# Mutations in a minibinder against a Lactobacillus HTH domain-containing protein

The target was an HTH domain-containing protein from Lactobacillus.

Target sequence: MLNTEQKLNKTELATALHVSQTTLWRAIKENKKKAKKYNLHRCPEHATYSTGRKYFYAREMEIWLDEISNFVPDK

Starting binder sequence: MSALEEFLAELTPEEKAEFSPEIVEFIERVMKIPEGSPKRKELDELVLDLIDANPDGDYKAYDRIAKQIRAALAQ

Folding the sequences together gives this model.
């Protein structure tokens, strides 16, 4: 319902998710590798057109981080 | 501590060793700028964005962000 979330950079996202910037960086990096390896949903990162700098929404990032983290391959 | 310093403080030596020489140089130059200044705050976030782009292999984003860092450091 509340999809009026602020656009966050990674530092602000870490605060919103109650983790350190480094923990978040590690989690995103590992989840991107796993998602690519198993063809799972891509990180819902967004880019500012004029700069290429990334921004995030906390709700969808939390959902994605949880989804990829919990994925277990059959073997 | 600045956002960049906080991020770096939790990294292992192995994680730091993954940084390209250009990223190391940018970190060193940014650390010389007074903490708390608007220029330092901008550069901290740009370098963090660059580090994030580098692990993804997203060379277009990397090049755009690196150009912005070089421009800001030249000011």
């Amino acid at each position: 319902m509340l999809n009026t979330e602020q656009k966050l950079n990674k530092t602000e996202l870490a605060t919103a998710l109650h983790v350190s910037q480094t923990t978040l960086w590690r989690a995103i990096k590992e989840n991107k590798k796993k998602a690519k390896k198993y063809n799972l949903h891509r990180c819902p990162e967004h880019a500012t057109y004029s700069t290429g700098r990334k921004y995030f929404y906390a709700r969808e990032m939390e959902i994605w981080l949880d989804e990829i983290s919990n994925f277990v391959p059959d073997k | 501590m600045s956002a960049l310093e906080e991020f770096l403080a939790e990294l292992t030596p192995e994680e730091k060793a993954e940084f390209s020489p250009e990223i190391v140089e940018f970190i060193e130059r940014v650390m010389k700028i007074p903490e708390g200044s608007p220029k330092r705050k901008e550069l901290d976030e740009l370098v963090l964005d660059l580090i994030d782009a580098n692990p993804d292999g997203d060379y277009k984003a990397y090049d755009r962000i690196a150009k912005q860092i070089r421009a800001a450091l030249a000011q």

All binding outcomes were computed from predicted structures, and neither was measured.

## E18F and D56I

Scoring placed the variant with E to F at position 18 and D to I at position 56 far below the starting design in predicted binding. Binder E18 and D56 had formed salt bridges with target K29 and K32, respectively, although D56 also lay near the like-charged target E45. The variant could not be placed reliably, perhaps because hydrophobic side chains could not pair with those lysines.

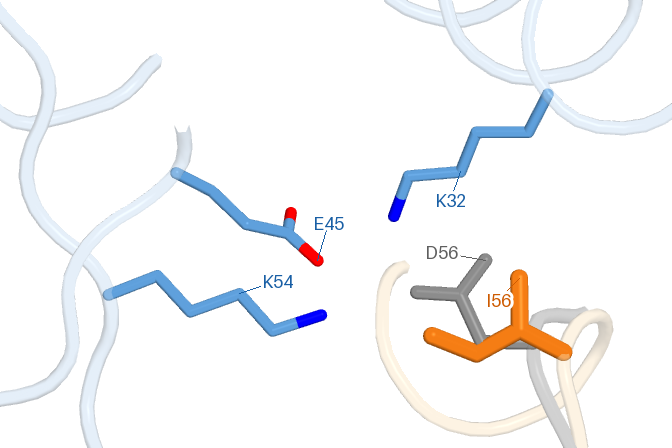
D to I at position 56, overlaid on the earlier pose near target K32, E45 and K54, with the old side chain gray, the new orange and target residues blue. Here and below, any dashes link polar atoms that lie close in one sampled model; only those that persist from model to model count as bonds in the text.

## F7M and R64H

For F to M at position 7 with R to H at position 64, the predicted advantage lay heavily with the running best. In helix 1, M7 kept the packing against target T22 and W25 but lost that against Q21 and the backbone hydrogen bond to T22. In helix 5, H64 still touched target T51 but no longer bonded to the backbone of Y49 and S50. Either mutation could have been responsible.

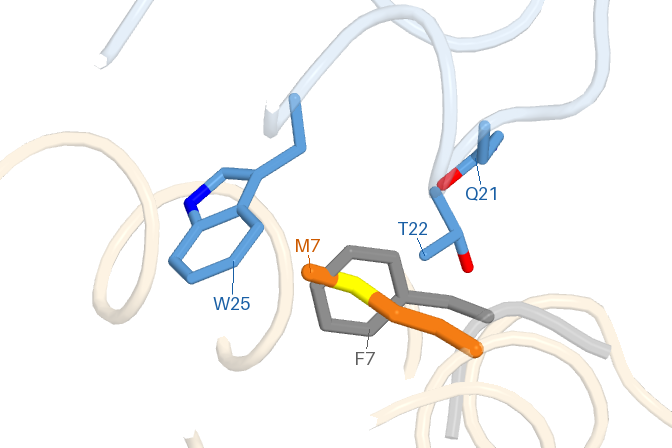
F to M at position 7, with target Q21, T22 and W25.

## F7N, L46E and L48N

With F to N at position 7, L to E at position 46 and L to N at position 48, predicted binding was far weaker than for the running best. Binder F7 had rested on target Q21, T22 and W25, and binder L46 on target R53. No dependable pose emerged, plausibly because polar replacements removed this nonpolar packing.

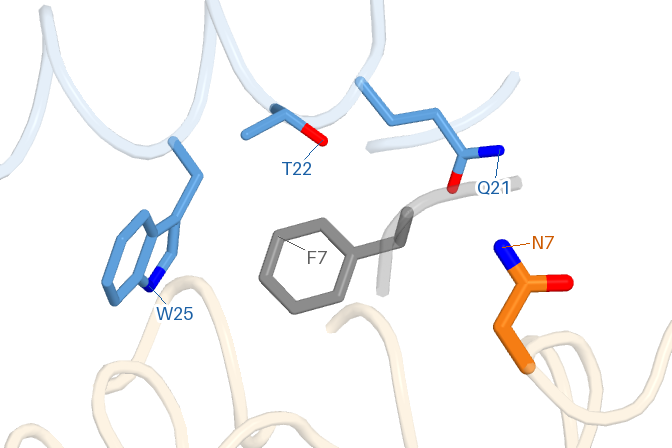
F to N at position 7, overlaid on the earlier pose near target Q21, T22 and W25.

## E6L and L48F

The predicted effect of E to L at position 6 and L to F at position 48 was a reduction in binding against the running best. Position 6 remained marginal, while F48 in helix 4 settled against target Q21. Hydrogen bonds from binder A3, E45 and R64 to target Q21, T11 and S50, respectively, disappeared, suggesting that the larger ring may have disturbed the fit.

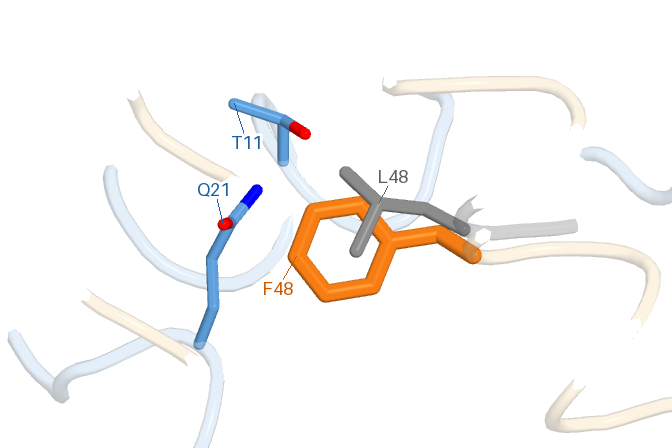
L to F at position 48, with target T11 and Q21.

## F7W and L11Q

I read F to W at position 7 with L to Q at position 11 as a large predicted loss for binding. Binder F7 and the loop residue L11 had together covered target T22 and W25. A bulkier ring beside a polar amide may have suited that patch poorly, but the variant's placement was too uncertain to tell.

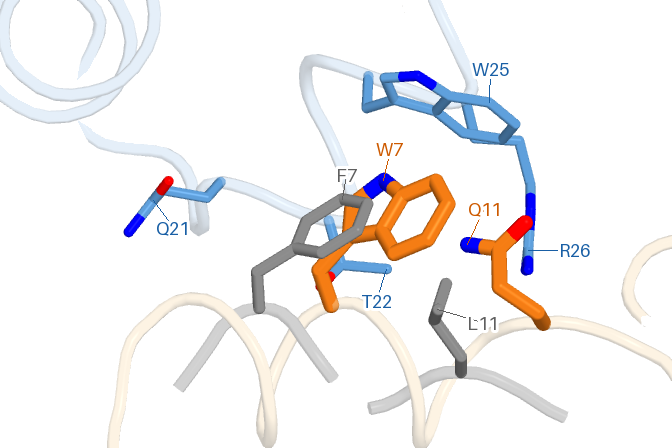
F to W at position 7 and L to Q at position 11, with target Q21, T22, W25 and R26.

## L46E and D52L

The prediction put L to E at position 46 with D to L at position 52 far below the running best. In helix 4, L46 had packed against target R53, and D52 had formed a salt bridge with target K10. Leucine could not preserve that charge pair, though without a reliable pose the cause remained open.

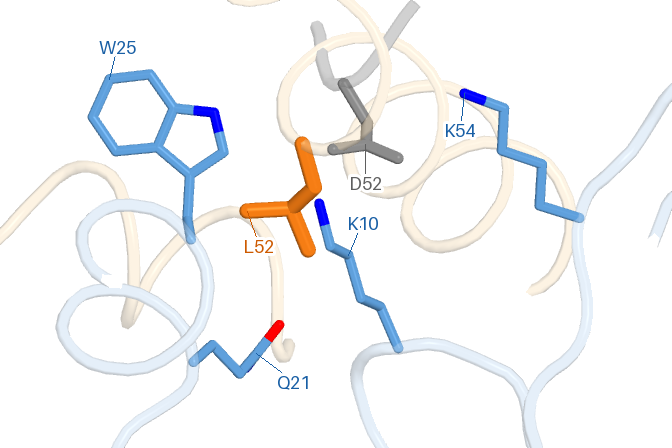
D to L at position 52, overlaid on the earlier pose near target K10, Q21, W25 and K54.

## L48N

Set against L to N at position 48 alone, the running best held a large predicted advantage. Leucine had only grazed target T11 and Q21, whereas asparagine hydrogen-bonded to both. Other contacts shifted: binder E45 exchanged target T11 for R53, binder F19 met target W25, and binder A3 and L46 lost target Q21 and R53. The new polar bonds apparently did not repay the rearrangement or the cost of shedding water.

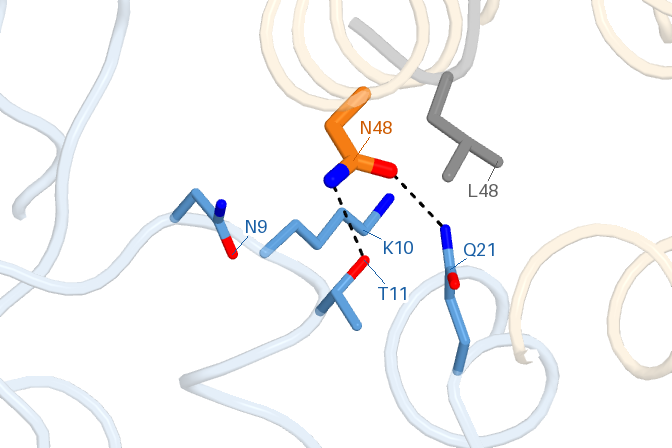
L to N at position 48, with target N9, K10, T11 and Q21.

## I33V and K60R

With I to V at position 33 and K to R at position 60, predicted binding was stronger, and this variant became the running best. Neither the loop position 33 nor position 60 in helix 5 touched the target steadily before or after, so the contacts did not explain the gain.

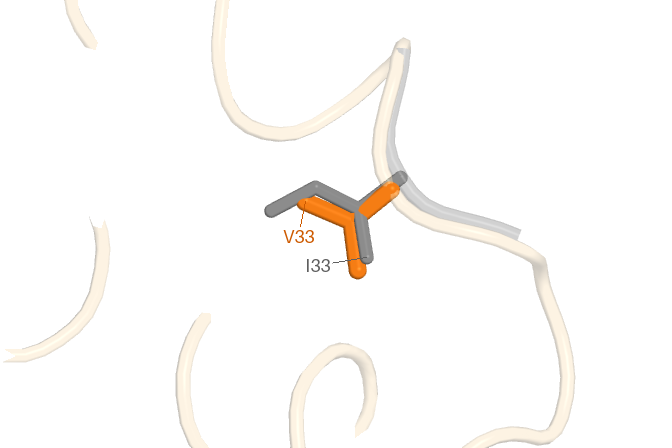
I to V at position 33, with no target residue close enough to draw.

## A3I, L11Y and E15Y

The computed effect of A to I at position 3, L to Y at position 11 and E to Y at position 15 was a large reduction in binding. The binder's A3 backbone had bonded to target Q21, while binder L11 and E15 lay against target W25, with E15 also pairing with target R26. No trustworthy pose was found; the tyrosines may have crowded W25 as well as removing that salt bridge.

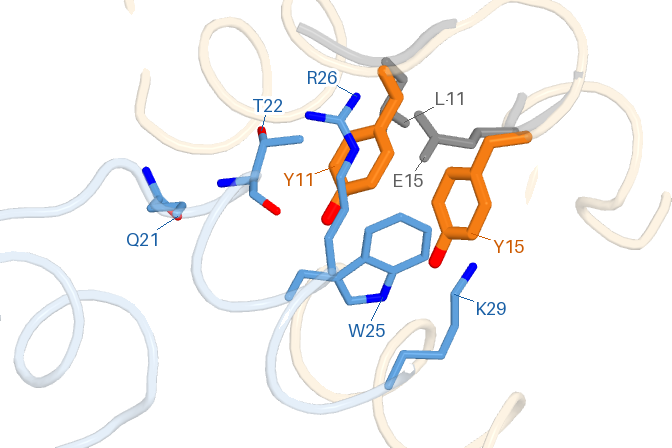
L to Y at position 11 and E to Y at position 15, overlaid on the earlier pose near target Q21, T22, W25, R26 and K29.

## R64L

I counted R to L at position 64 as a predicted gain, and it was carried forward. Leucine gave up the hydrogen bonds to the target's Y49 and S50 backbone but still packed against T51. Binder R60 now engaged target Y49, and binder A61 met target G52, suggesting that a compact nonpolar side chain let helix 5 sit more snugly.

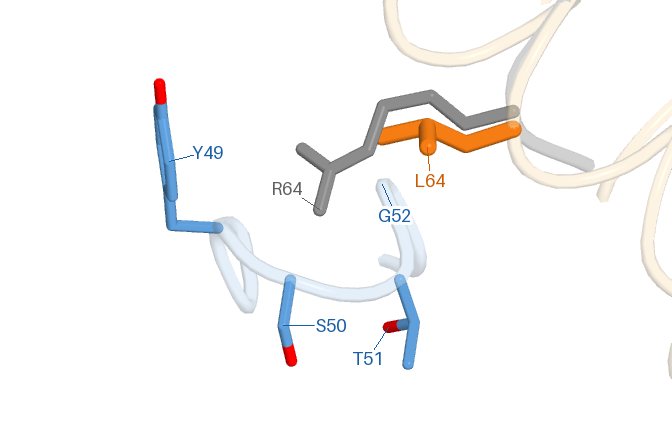
R to L at position 64, with target Y49, S50, T51 and G52.

## E6A, D52G and A72L

Modelling placed E to A at position 6, D to G at position 52 and A to L at position 72 together below the running best. Positions 6 and 72 made little or no contact in either form. G52 lost the salt bridge and packing with target K10, and glycine may also have loosened helix 4, making it the likeliest cause, though not an isolated one.

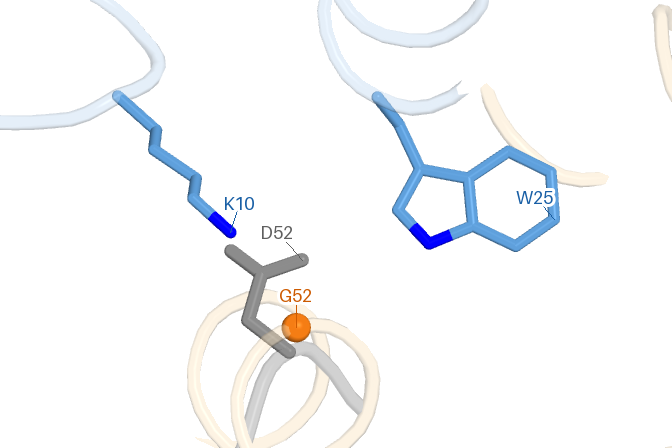
D to G at position 52, with target K10 and W25.

## E45Q

E to Q at position 45 tied with the running best in predicted binding and was not retained. Binder Q45 kept the hydrogen bond to target T11 and added one to N9, while binder E18 lost its salt bridge with target K29. These changes may have offset each other.

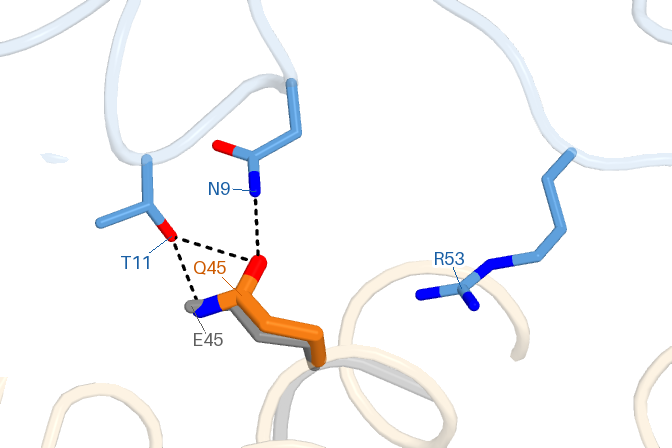
E to Q at position 45, with target N9, T11 and R53.

## E35V, E45Q and P55T

With E to V at position 35, E to Q at position 45 and P to T at position 55, predicted binding was stronger, giving a new running best. The loop residue V35 made no steady contact, and binder Q45 again bonded to target N9 and T11. Unlike proline, T55 in helix 4 hydrogen-bonded to target W25 and packed against W25 and K29. Since Q45 alone had been neutral, T55 was a plausible contributor, but its effect was not separated from that of V35.

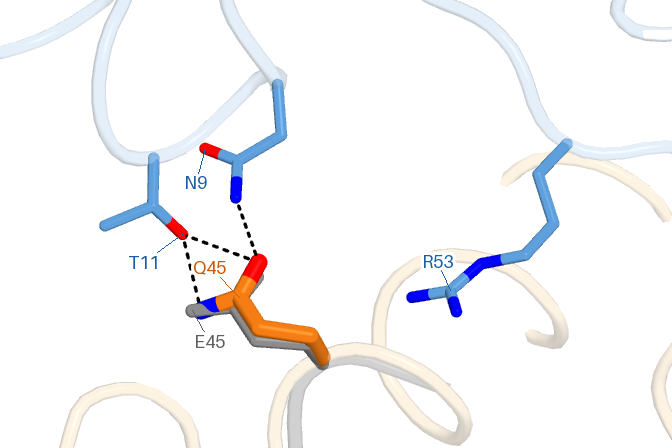
E to Q at position 45 in the combined variant, with target N9, T11 and R53.

## R60A

Judged against the running best, the predicted effect of R to A at position 60 was neutral, and arginine stayed. Alanine lost the hydrogen bonds and packing with target Y49, implying that these contacts contributed little overall.

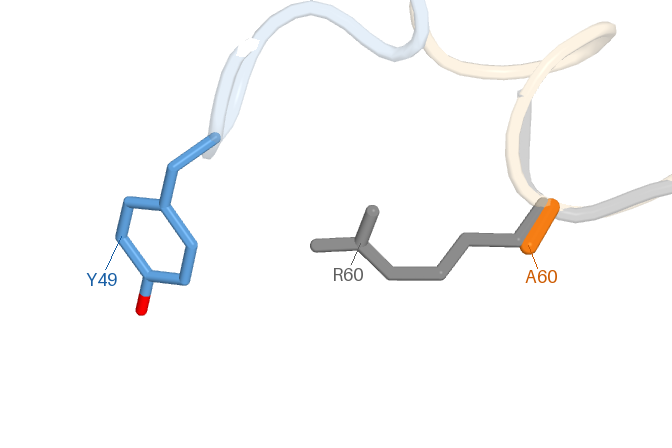
R to A at position 60, with target Y49.

## E6A, M31A and Q45E

I regarded E to A at position 6, M to A at position 31 and Q to E at position 45 as making no real difference to predicted binding, and none was kept. Positions 6 and 31 remained peripheral. Binder E45 bonded to target T11 but not N9, while binder E18 regained target K29, consistent with an even trade.

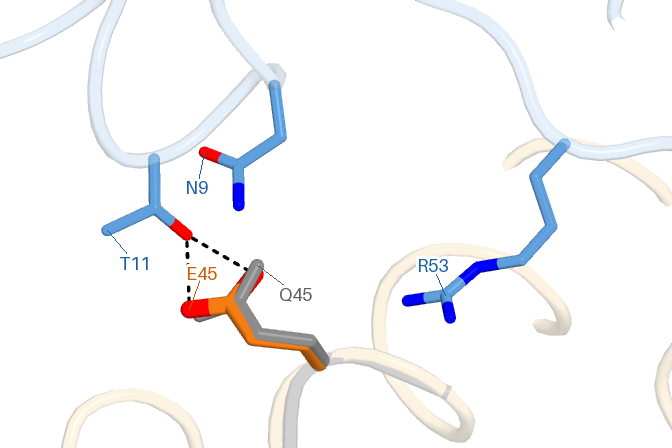
Q to E at position 45, with target N9, T11 and R53.

## E42K

Scoring placed E to K at position 42 level with the running best in predicted binding. The charge reversal in helix 4 removed a salt bridge with target R53, and lysine made no steady contact, perhaps turning towards solvent.

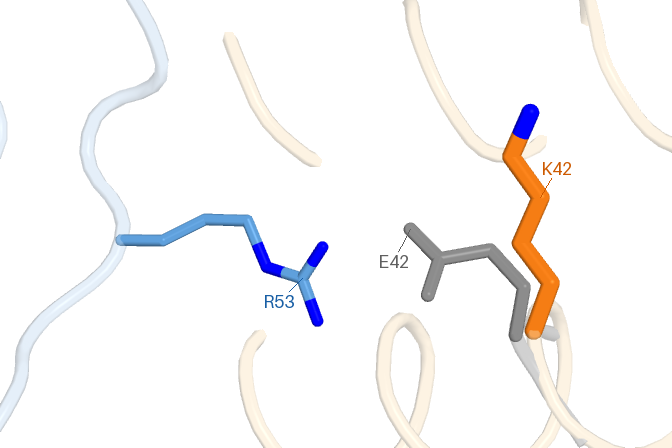
E to K at position 42, with target R53.

## E42N

E to N at position 42 against the running best was a predicted tie. The shorter, neutral asparagine only brushed target R53, possibly at little cost because binder D49 also paired with that arginine.

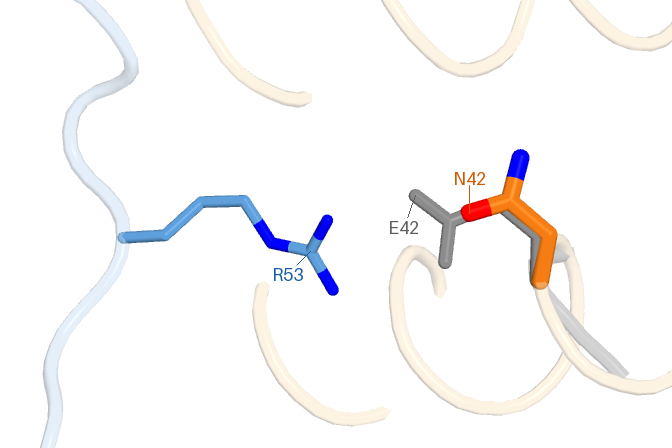
E to N at position 42, with target R53.

## E42A

With E to A at position 42, predicted binding was about the same as for the running best, which kept its glutamate. Alanine lost contact with target R53, so the salt bridge appeared dispensable under every replacement tried.

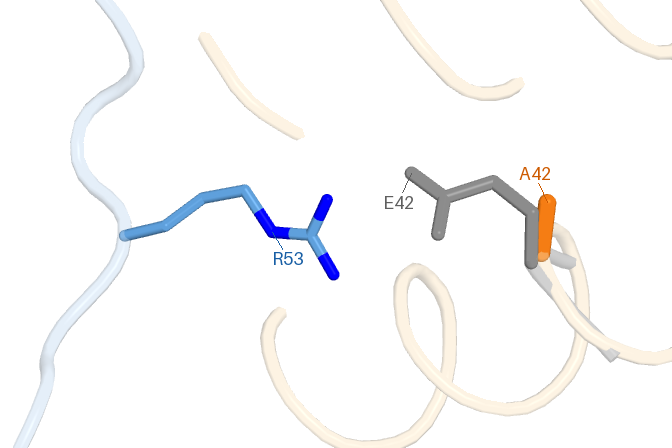
E to A at position 42, with target R53.

## The final design and the target's preferences

The overall best design carried V33, V35, Q45, T55, R60 and L64. It was predicted to bind far better than the start, with a confidently modelled interface.

Final binder sequence: MSALEEFLAELTPEEKAEFSPEIVEFIERVMKVPVGSPKRKELDQLVLDLIDANTDGDYRAYDLIAKQIRAALAQ

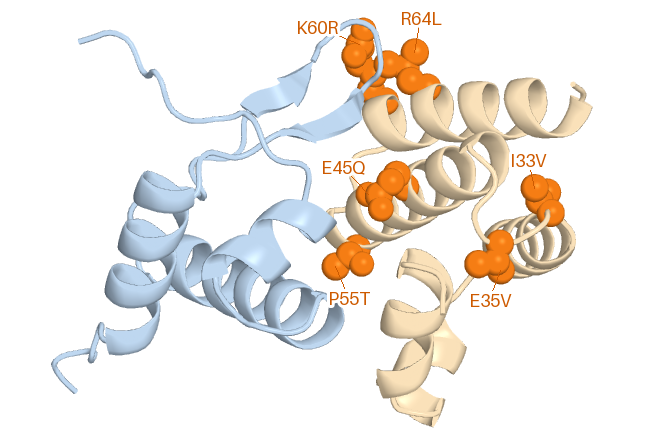
The final complex, with the target pale blue, the binder pale orange and side chains that differ from the start as orange spheres.

The predictions favored covering target T22 and W25 with the binder's hydrophobic F7 and L11, and facing target R26, K10 and K32 with acidic side chains at binder positions 15, 52 and 56. That evidence came from combined mutations, as did the support for threonine at position 55 beside target W25. Single mutations favored leucine over arginine at position 64, against target T51, and leucine over asparagine at position 48, near target T11 and Q21.

Binder positions 42 and 60 tolerated losing their contacts, and position 45 accepted glutamate or glutamine. The predictions disfavored variants that replaced F7 or L11, removed the acid at position 52, made positions 18 and 56 hydrophobic together, or put an amide or aromatic ring at position 48.